The target is a DUF86 domain-containing protein from Planctomycetota.

Target sequence: MRRDPDRDDGAYLWDMLRHAEELVRIAGSRTIEDLKSDRIFRLAVERLIEIIGEASRSVGDETRRRHANIQWRAIEAQRHVLAHEYGDIDVHKIWRVVTTHVPELIEQLRPIVPDPPPDPLPEE

Starting minibinder: NNIDLPALSDEEMERLAAELDAERLELIRAGAAGTLSEADFDRAQELYVRIMDILIYFDYRRDQR

All structures and binding outcomes here are computational predictions, and none was measured.

## Variant 1: I56F

On the binder's second helix, I56 lay against target I89, H92, K93 and R96. I56F outperformed the starting design in silico and became the parent. The ring kept I89, H92 and K93 but left R96, and binder Y48 lost its hydrogen bond to target H101. A broader hydrophobic face probably suited the isoleucine, histidine ring and lysine stem there.

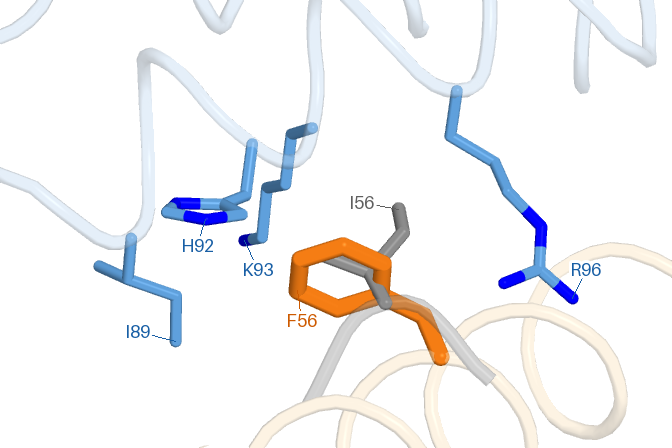
I56F beside target I89, H92, K93 and R96, with the old side chain gray, the new one orange and target residues blue. Throughout, dashed lines are the polar contacts of just the one model drawn; a bond that most other predictions lack is treated as absent in the text.

## Variant 2: F41Y

F41, early in the same helix, nestled among target R64, R65, A68 and W72. With F41Y, the design underperformed the parent in silico. No reliable pose emerged, so the cost of the added hydroxyl went unexplained.

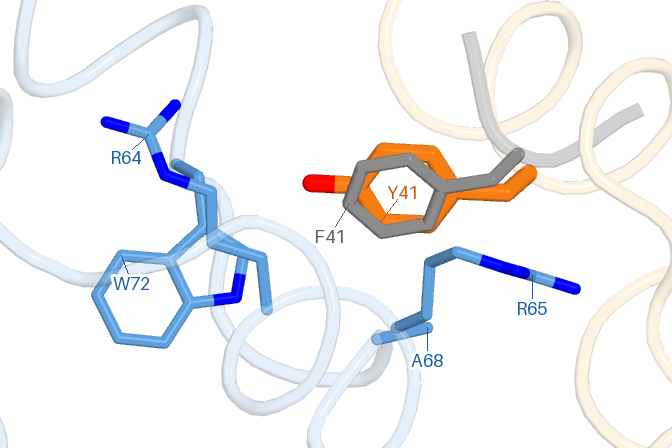
F41Y with target R64, R65, A68 and W72.

## Variant 3: F41Y/M52V

This variant paired tyrosine at the target's R64/W72 patch with a swap of second-helix M52, which only grazed target H101. It underperformed by a wide margin in silico, and its placement was uncertain. Valine, short and less helix-friendly than methionine, may have added strain in this background.

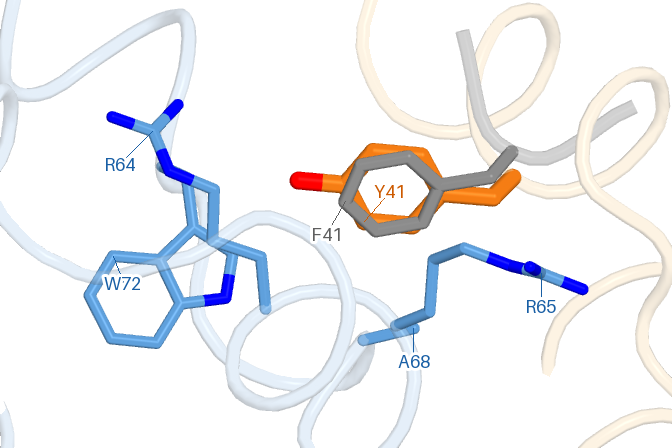
F41Y shown against target R64, R65, A68 and W72.

## Variant 4: F41Y/Q64R

Here F41Y came with a swap near the binder's C-terminus, where Q64 brushed target D88. The pair badly underperformed the parent in silico. Arginine could in principle pair with that aspartate, but there was no trustworthy pose to show such a bridge.

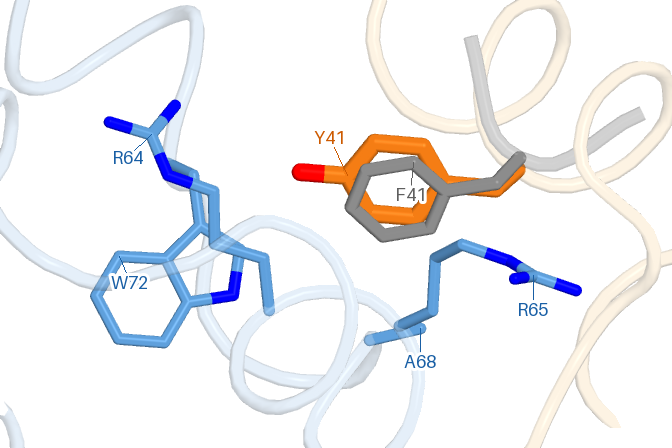
F41Y amid target R64, R65, A68 and W72.

## Variant 5: F56D

The parent's F56 covered target I89, H92 and K93. Swapping in aspartate gave a variant that underperformed in silico. D56 still touched K93 and formed a salt bridge with target R96, but left I89 and H92. The charge pair apparently could not repay the lost hydrophobic cover.

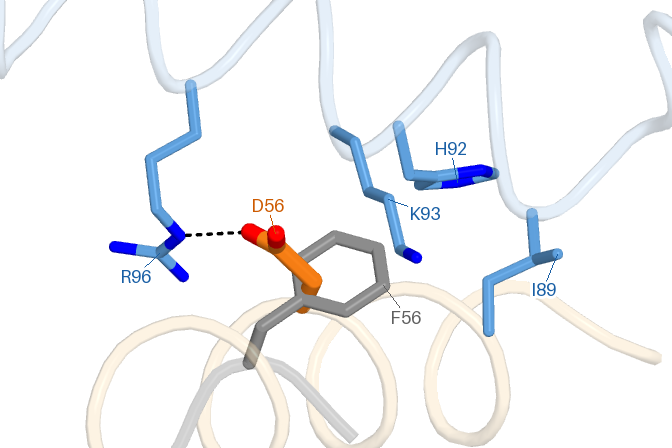
F56D with target I89, H92, K93 and R96.

## Variant 6: N2G/F41Y

N2, in the binder's N-terminal loop, had no lasting target contact, while F41 sat by target R64, R65, A68 and W72. In silico, N2G/F41Y underperformed the parent. Its binding mode was unresolved, as with F41Y alone, giving no sign that a more flexible tail helped.

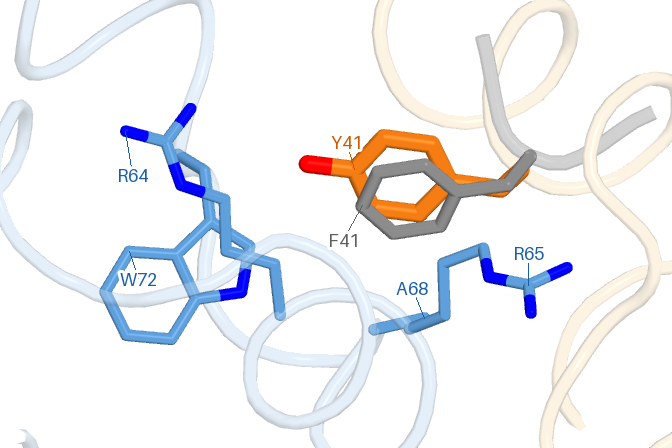
F41Y near target R64, R65, A68 and W72.

## Variant 7: T35N

T35, in the loop between the binder's helices, leaned on target R65. T35N roughly matched the parent in silico and was not kept. Asparagine made no persistent contact, and binder Q45 stopped resting on target R73, so the threonine's contact seemed dispensable.

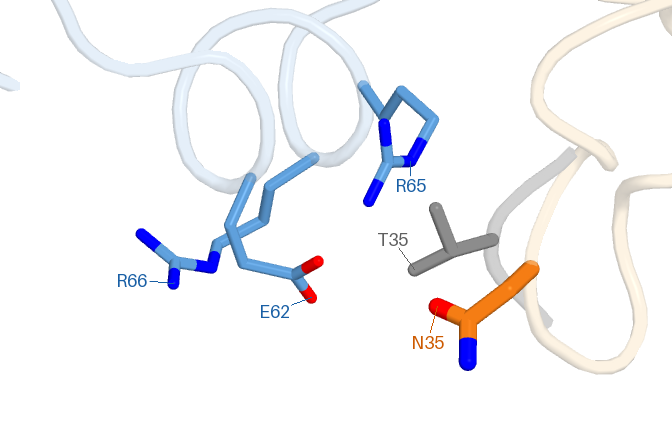
T35N with target E62, R65 and R66.

## Variant 8: Y48I/F56W

Both swaps fell on second-helix aromatics: Y48 lay over target Q71 and A74, and F56 over I89, H92 and K93. The combination underperformed in silico. I48 retained only Q71, while W56 met K93 and R96 instead of I89 and H92. New contacts from binder L36 and M52 evidently did not compensate, though neither swap could be blamed individually.

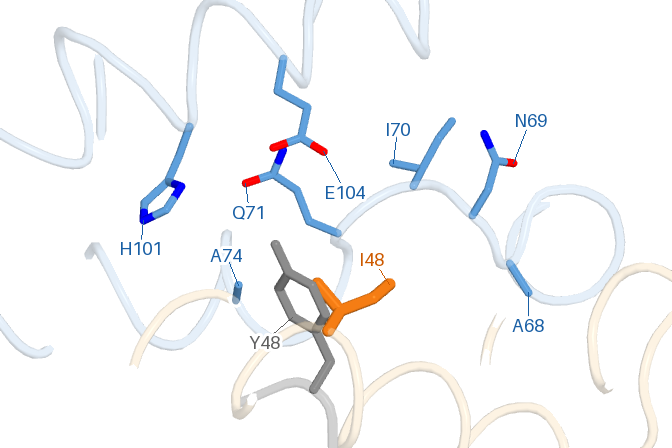
Y48I with target A68, N69, I70, Q71, A74, H101 and E104.

## Variant 9: F41L/F56W

This variant replaced the phenylalanine beside target R64 and W72 and the one beside target I89 and H92. It heavily underperformed the parent in silico and could not be placed with confidence. Lost ring surface at 41, extra bulk at 56, or both might have been responsible.

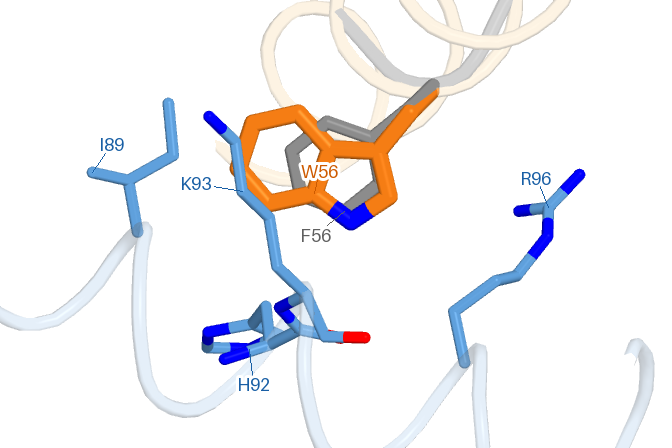
F56W overlaid on the parent's pose, with target I89, H92, K93 and R96.

## Variant 10: T35A/F41Y

Binder T35 and F41 both touched target R65, with F41 also reaching R64, A68 and W72. T35A/F41Y came out about level with the parent in silico and was set aside. Y41 held the same patch, A35 touched target R65 and R66, and binder L36 gained a backbone hydrogen bond with R65. The smaller loop residue may have helped accommodate tyrosine.

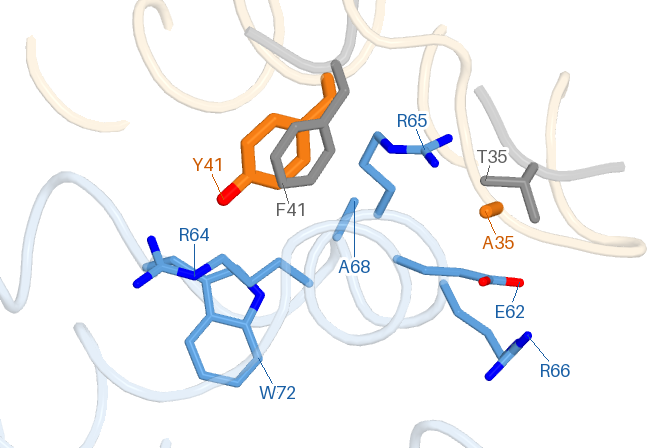
T35A and F41Y with target E62, R64, R65, R66, A68 and W72.

## Variant 11: F41I/F56W

Isoleucine replaced the ring at the target's R64/W72 patch, and tryptophan the ring at its I89/H92 patch. The result underperformed severely in silico, with no dependable pose. Like leucine, isoleucine lacks a flat face for arginine and tryptophan neighbors, but the accompanying F56W left the cause ambiguous.

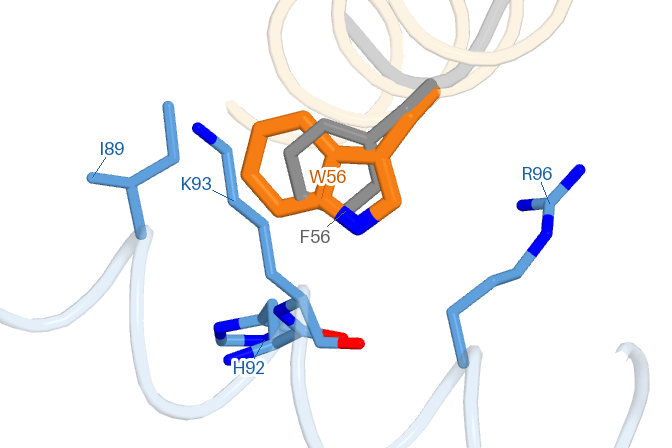
F56W superimposed on the parent's pose, beside target I89, H92, K93 and R96.

## Variant 12: F41Y/L47M

F41 contacted target R64, R65, A68 and W72, whereas L47, further along the second helix, made no stable target contact. F41Y/L47M outperformed the parent by a wide margin in silico and took its place.

Y41 kept the same neighbors, and M47 also stayed off the target. The new contacts came from the binder's first helix: R24 formed a salt bridge with target E104, I28 met Q71, and G31 made a backbone hydrogen bond with A68. Since F41Y alone had underperformed, L47M made the difference in this background, perhaps by adjusting how the helices sat together. It was never tried without the tyrosine.

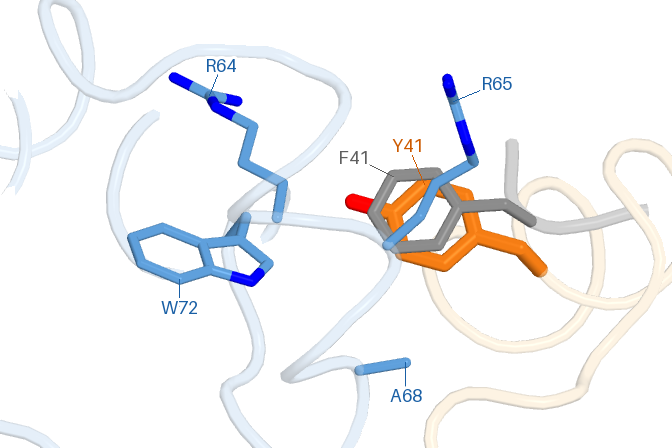
F41Y among target R64, R65, A68 and W72.

## Variant 13: M52K

In the new parent, M52 rested against target Q78 and H101. M52K greatly underperformed in silico. No convincing pose remained, but lysine plausibly put a charge into a partly buried spot on an already basic surface.

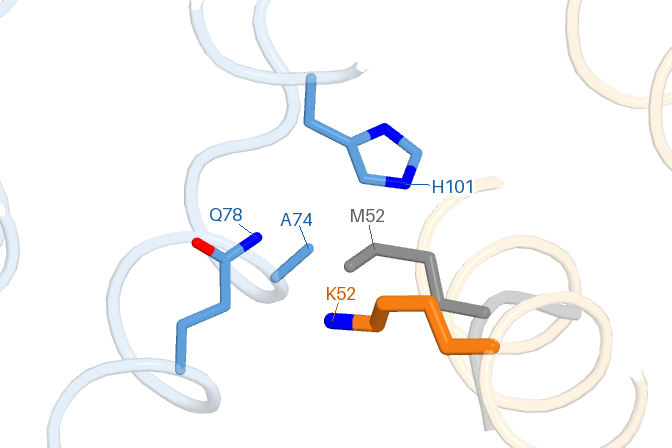
M52K laid onto the parent's pose, with target A74, Q78 and H101.

## Variant 14: M52L

Leucine was next at the position facing target Q78 and H101. In silico, M52L was on a par with the parent, which stayed. L52 touched only H101. Binder I28 and G31 lost contacts with the target's A68–Q71 loop, while R24 and Y48 gained hydrogen bonds to it, in what looked like an even trade.

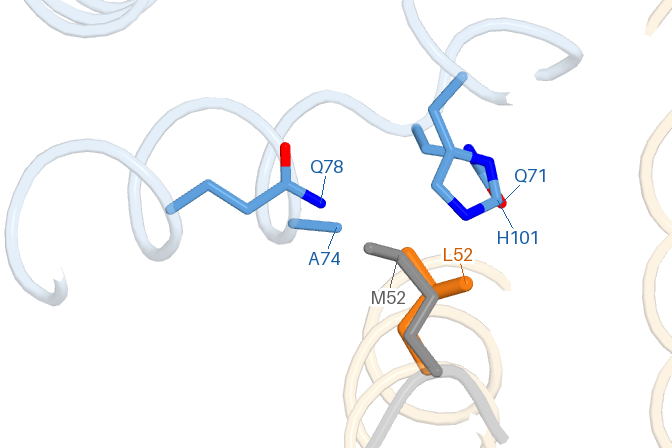
M52L with target Q71, A74, Q78 and H101.

## Variant 15: Q64R

Binder Q64 still only skimmed target D88. Q64R neither outperformed nor underperformed the parent appreciably in silico. The arginine found no regular partner, probably because the helix tip lay at the fringe of the interface.

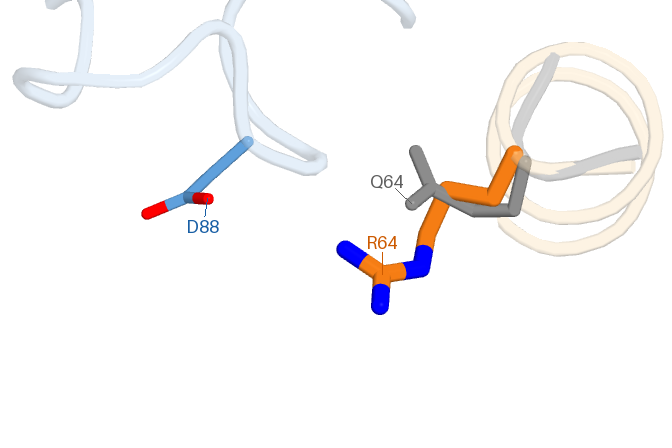
Q64R near target D88.

## Variant 16: A17S

A17, on the binder's first helix, had no sustained contact with the target. A17S left in silico performance essentially unchanged. Serine made none either, consistent with a small swap away from the binding face.

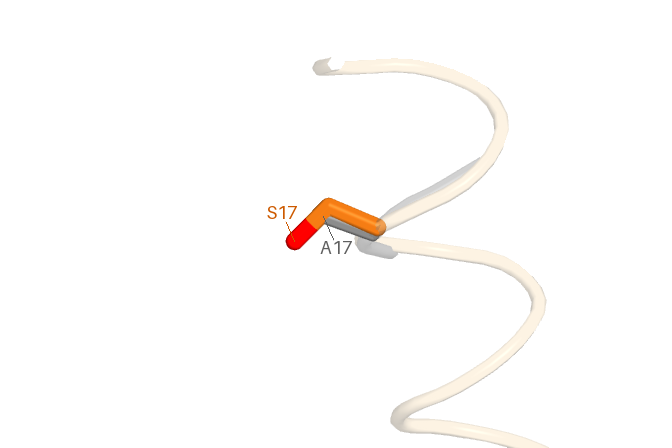
A17S, with no target residue close enough to be drawn.

## Variant 17: D40E/Q64R

These swaps sat at opposite ends of the second helix, where D40 was clear of the target and Q64 just reached target D88. The variant tied with the parent in silico, near enough, and was not kept. Neither new side chain engaged the target consistently, which likely explained the lack of effect.

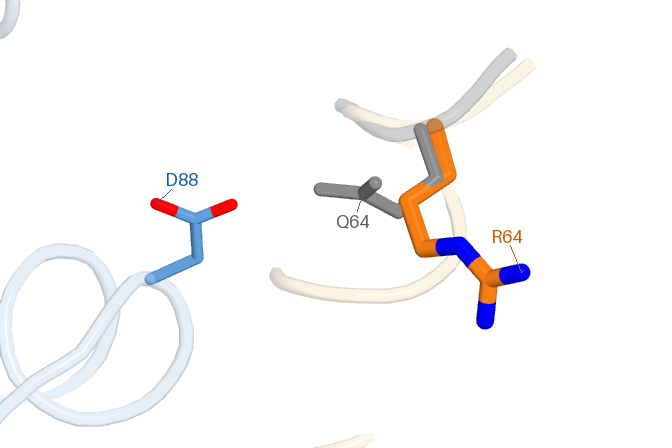
Q64R alongside target D88.

## Variant 18: Y41R/D59E

Y41 occupied the patch of target R64, R65, A68 and W72, while binder D59 touched target H92 and formed a salt bridge with R96. Y41R/D59E underperformed drastically in silico, leaving no credible pose. Arginine may have been repelled by the target's arginines, or the longer glutamate may have upset the bridge.

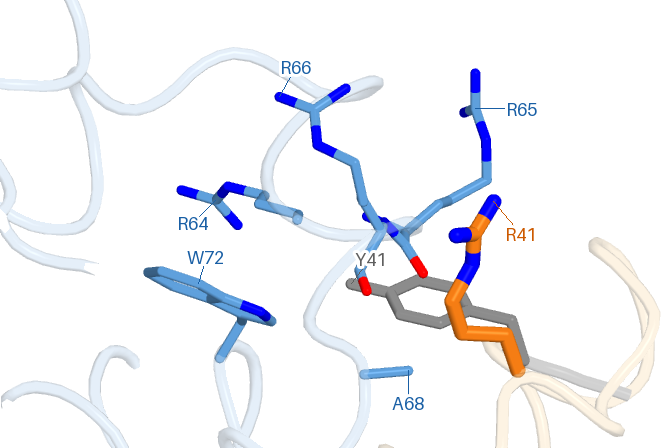
Y41R laid onto the parent's pose, with target R64, R65, R66, A68 and W72.

## Variant 19: M52V

Valine replaced the methionine lying against target Q78 and H101. M52V performed much like the parent in silico and was not carried forward. V52 hardly reached H101; binder Y57 picked up target I89, and I28 lost Q71. Given the large drop with F41Y/M52V, tolerance of valine seemed to depend on the M47 background.

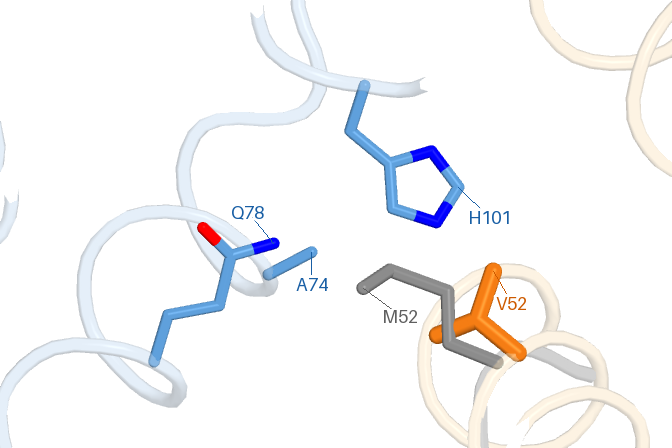
M52V with target A74, Q78 and H101.

## The final design

The best design was variant 12, carrying F41Y/L47M/I56F. It far outperformed the starting design in silico, with a confidently predicted interface.

Final sequence: NNIDLPALSDEEMERLAAELDAERLELIRAGAAGTLSEADYDRAQEMYVRIMDILFYFDYRRDQR

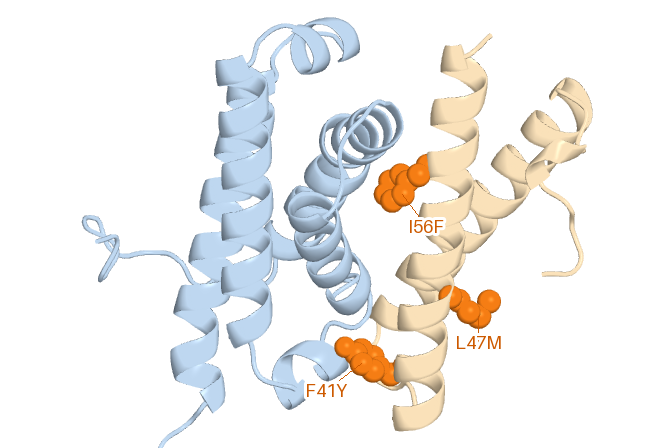
The final complex, with the target pale blue, the binder pale orange and side chains that differ from the start as orange spheres.

## What this target wants

The predictions favor a long binder helix with aromatic rings at 41, 48 and 56. Position 41 faced target R64, R65, A68 and W72, and took phenylalanine or, with a suitable second swap, tyrosine. Y48 covered target Q71 and A74 and hydrogen-bonded to H101. At 56, beside target K93 and R96 in the final model, phenylalanine was preferred to isoleucine and aspartate. Position 52 suited an uncharged, hydrophobic side chain.

Polar residues completed the modelled interface, though their roles were not tested singly. Binder Q45 hydrogen-bonded to the target backbone at A68, I70, W72 and R73, and binder D42, D59 and D63 paired with target R73, R96 and K36. Binder Y60 lay over target D88, I89 and H92. Y41 with M47 was favored, and came with first-helix contacts from R24, I28 and G31.

The predictions argue against lysine at 52 and aspartate at 56. Nonaromatic residues at 41 or 48 and tryptophan at 56 also fared poorly, although only in combinations. Swaps at binder positions 2, 17, 40 and 64 offered no predicted gain.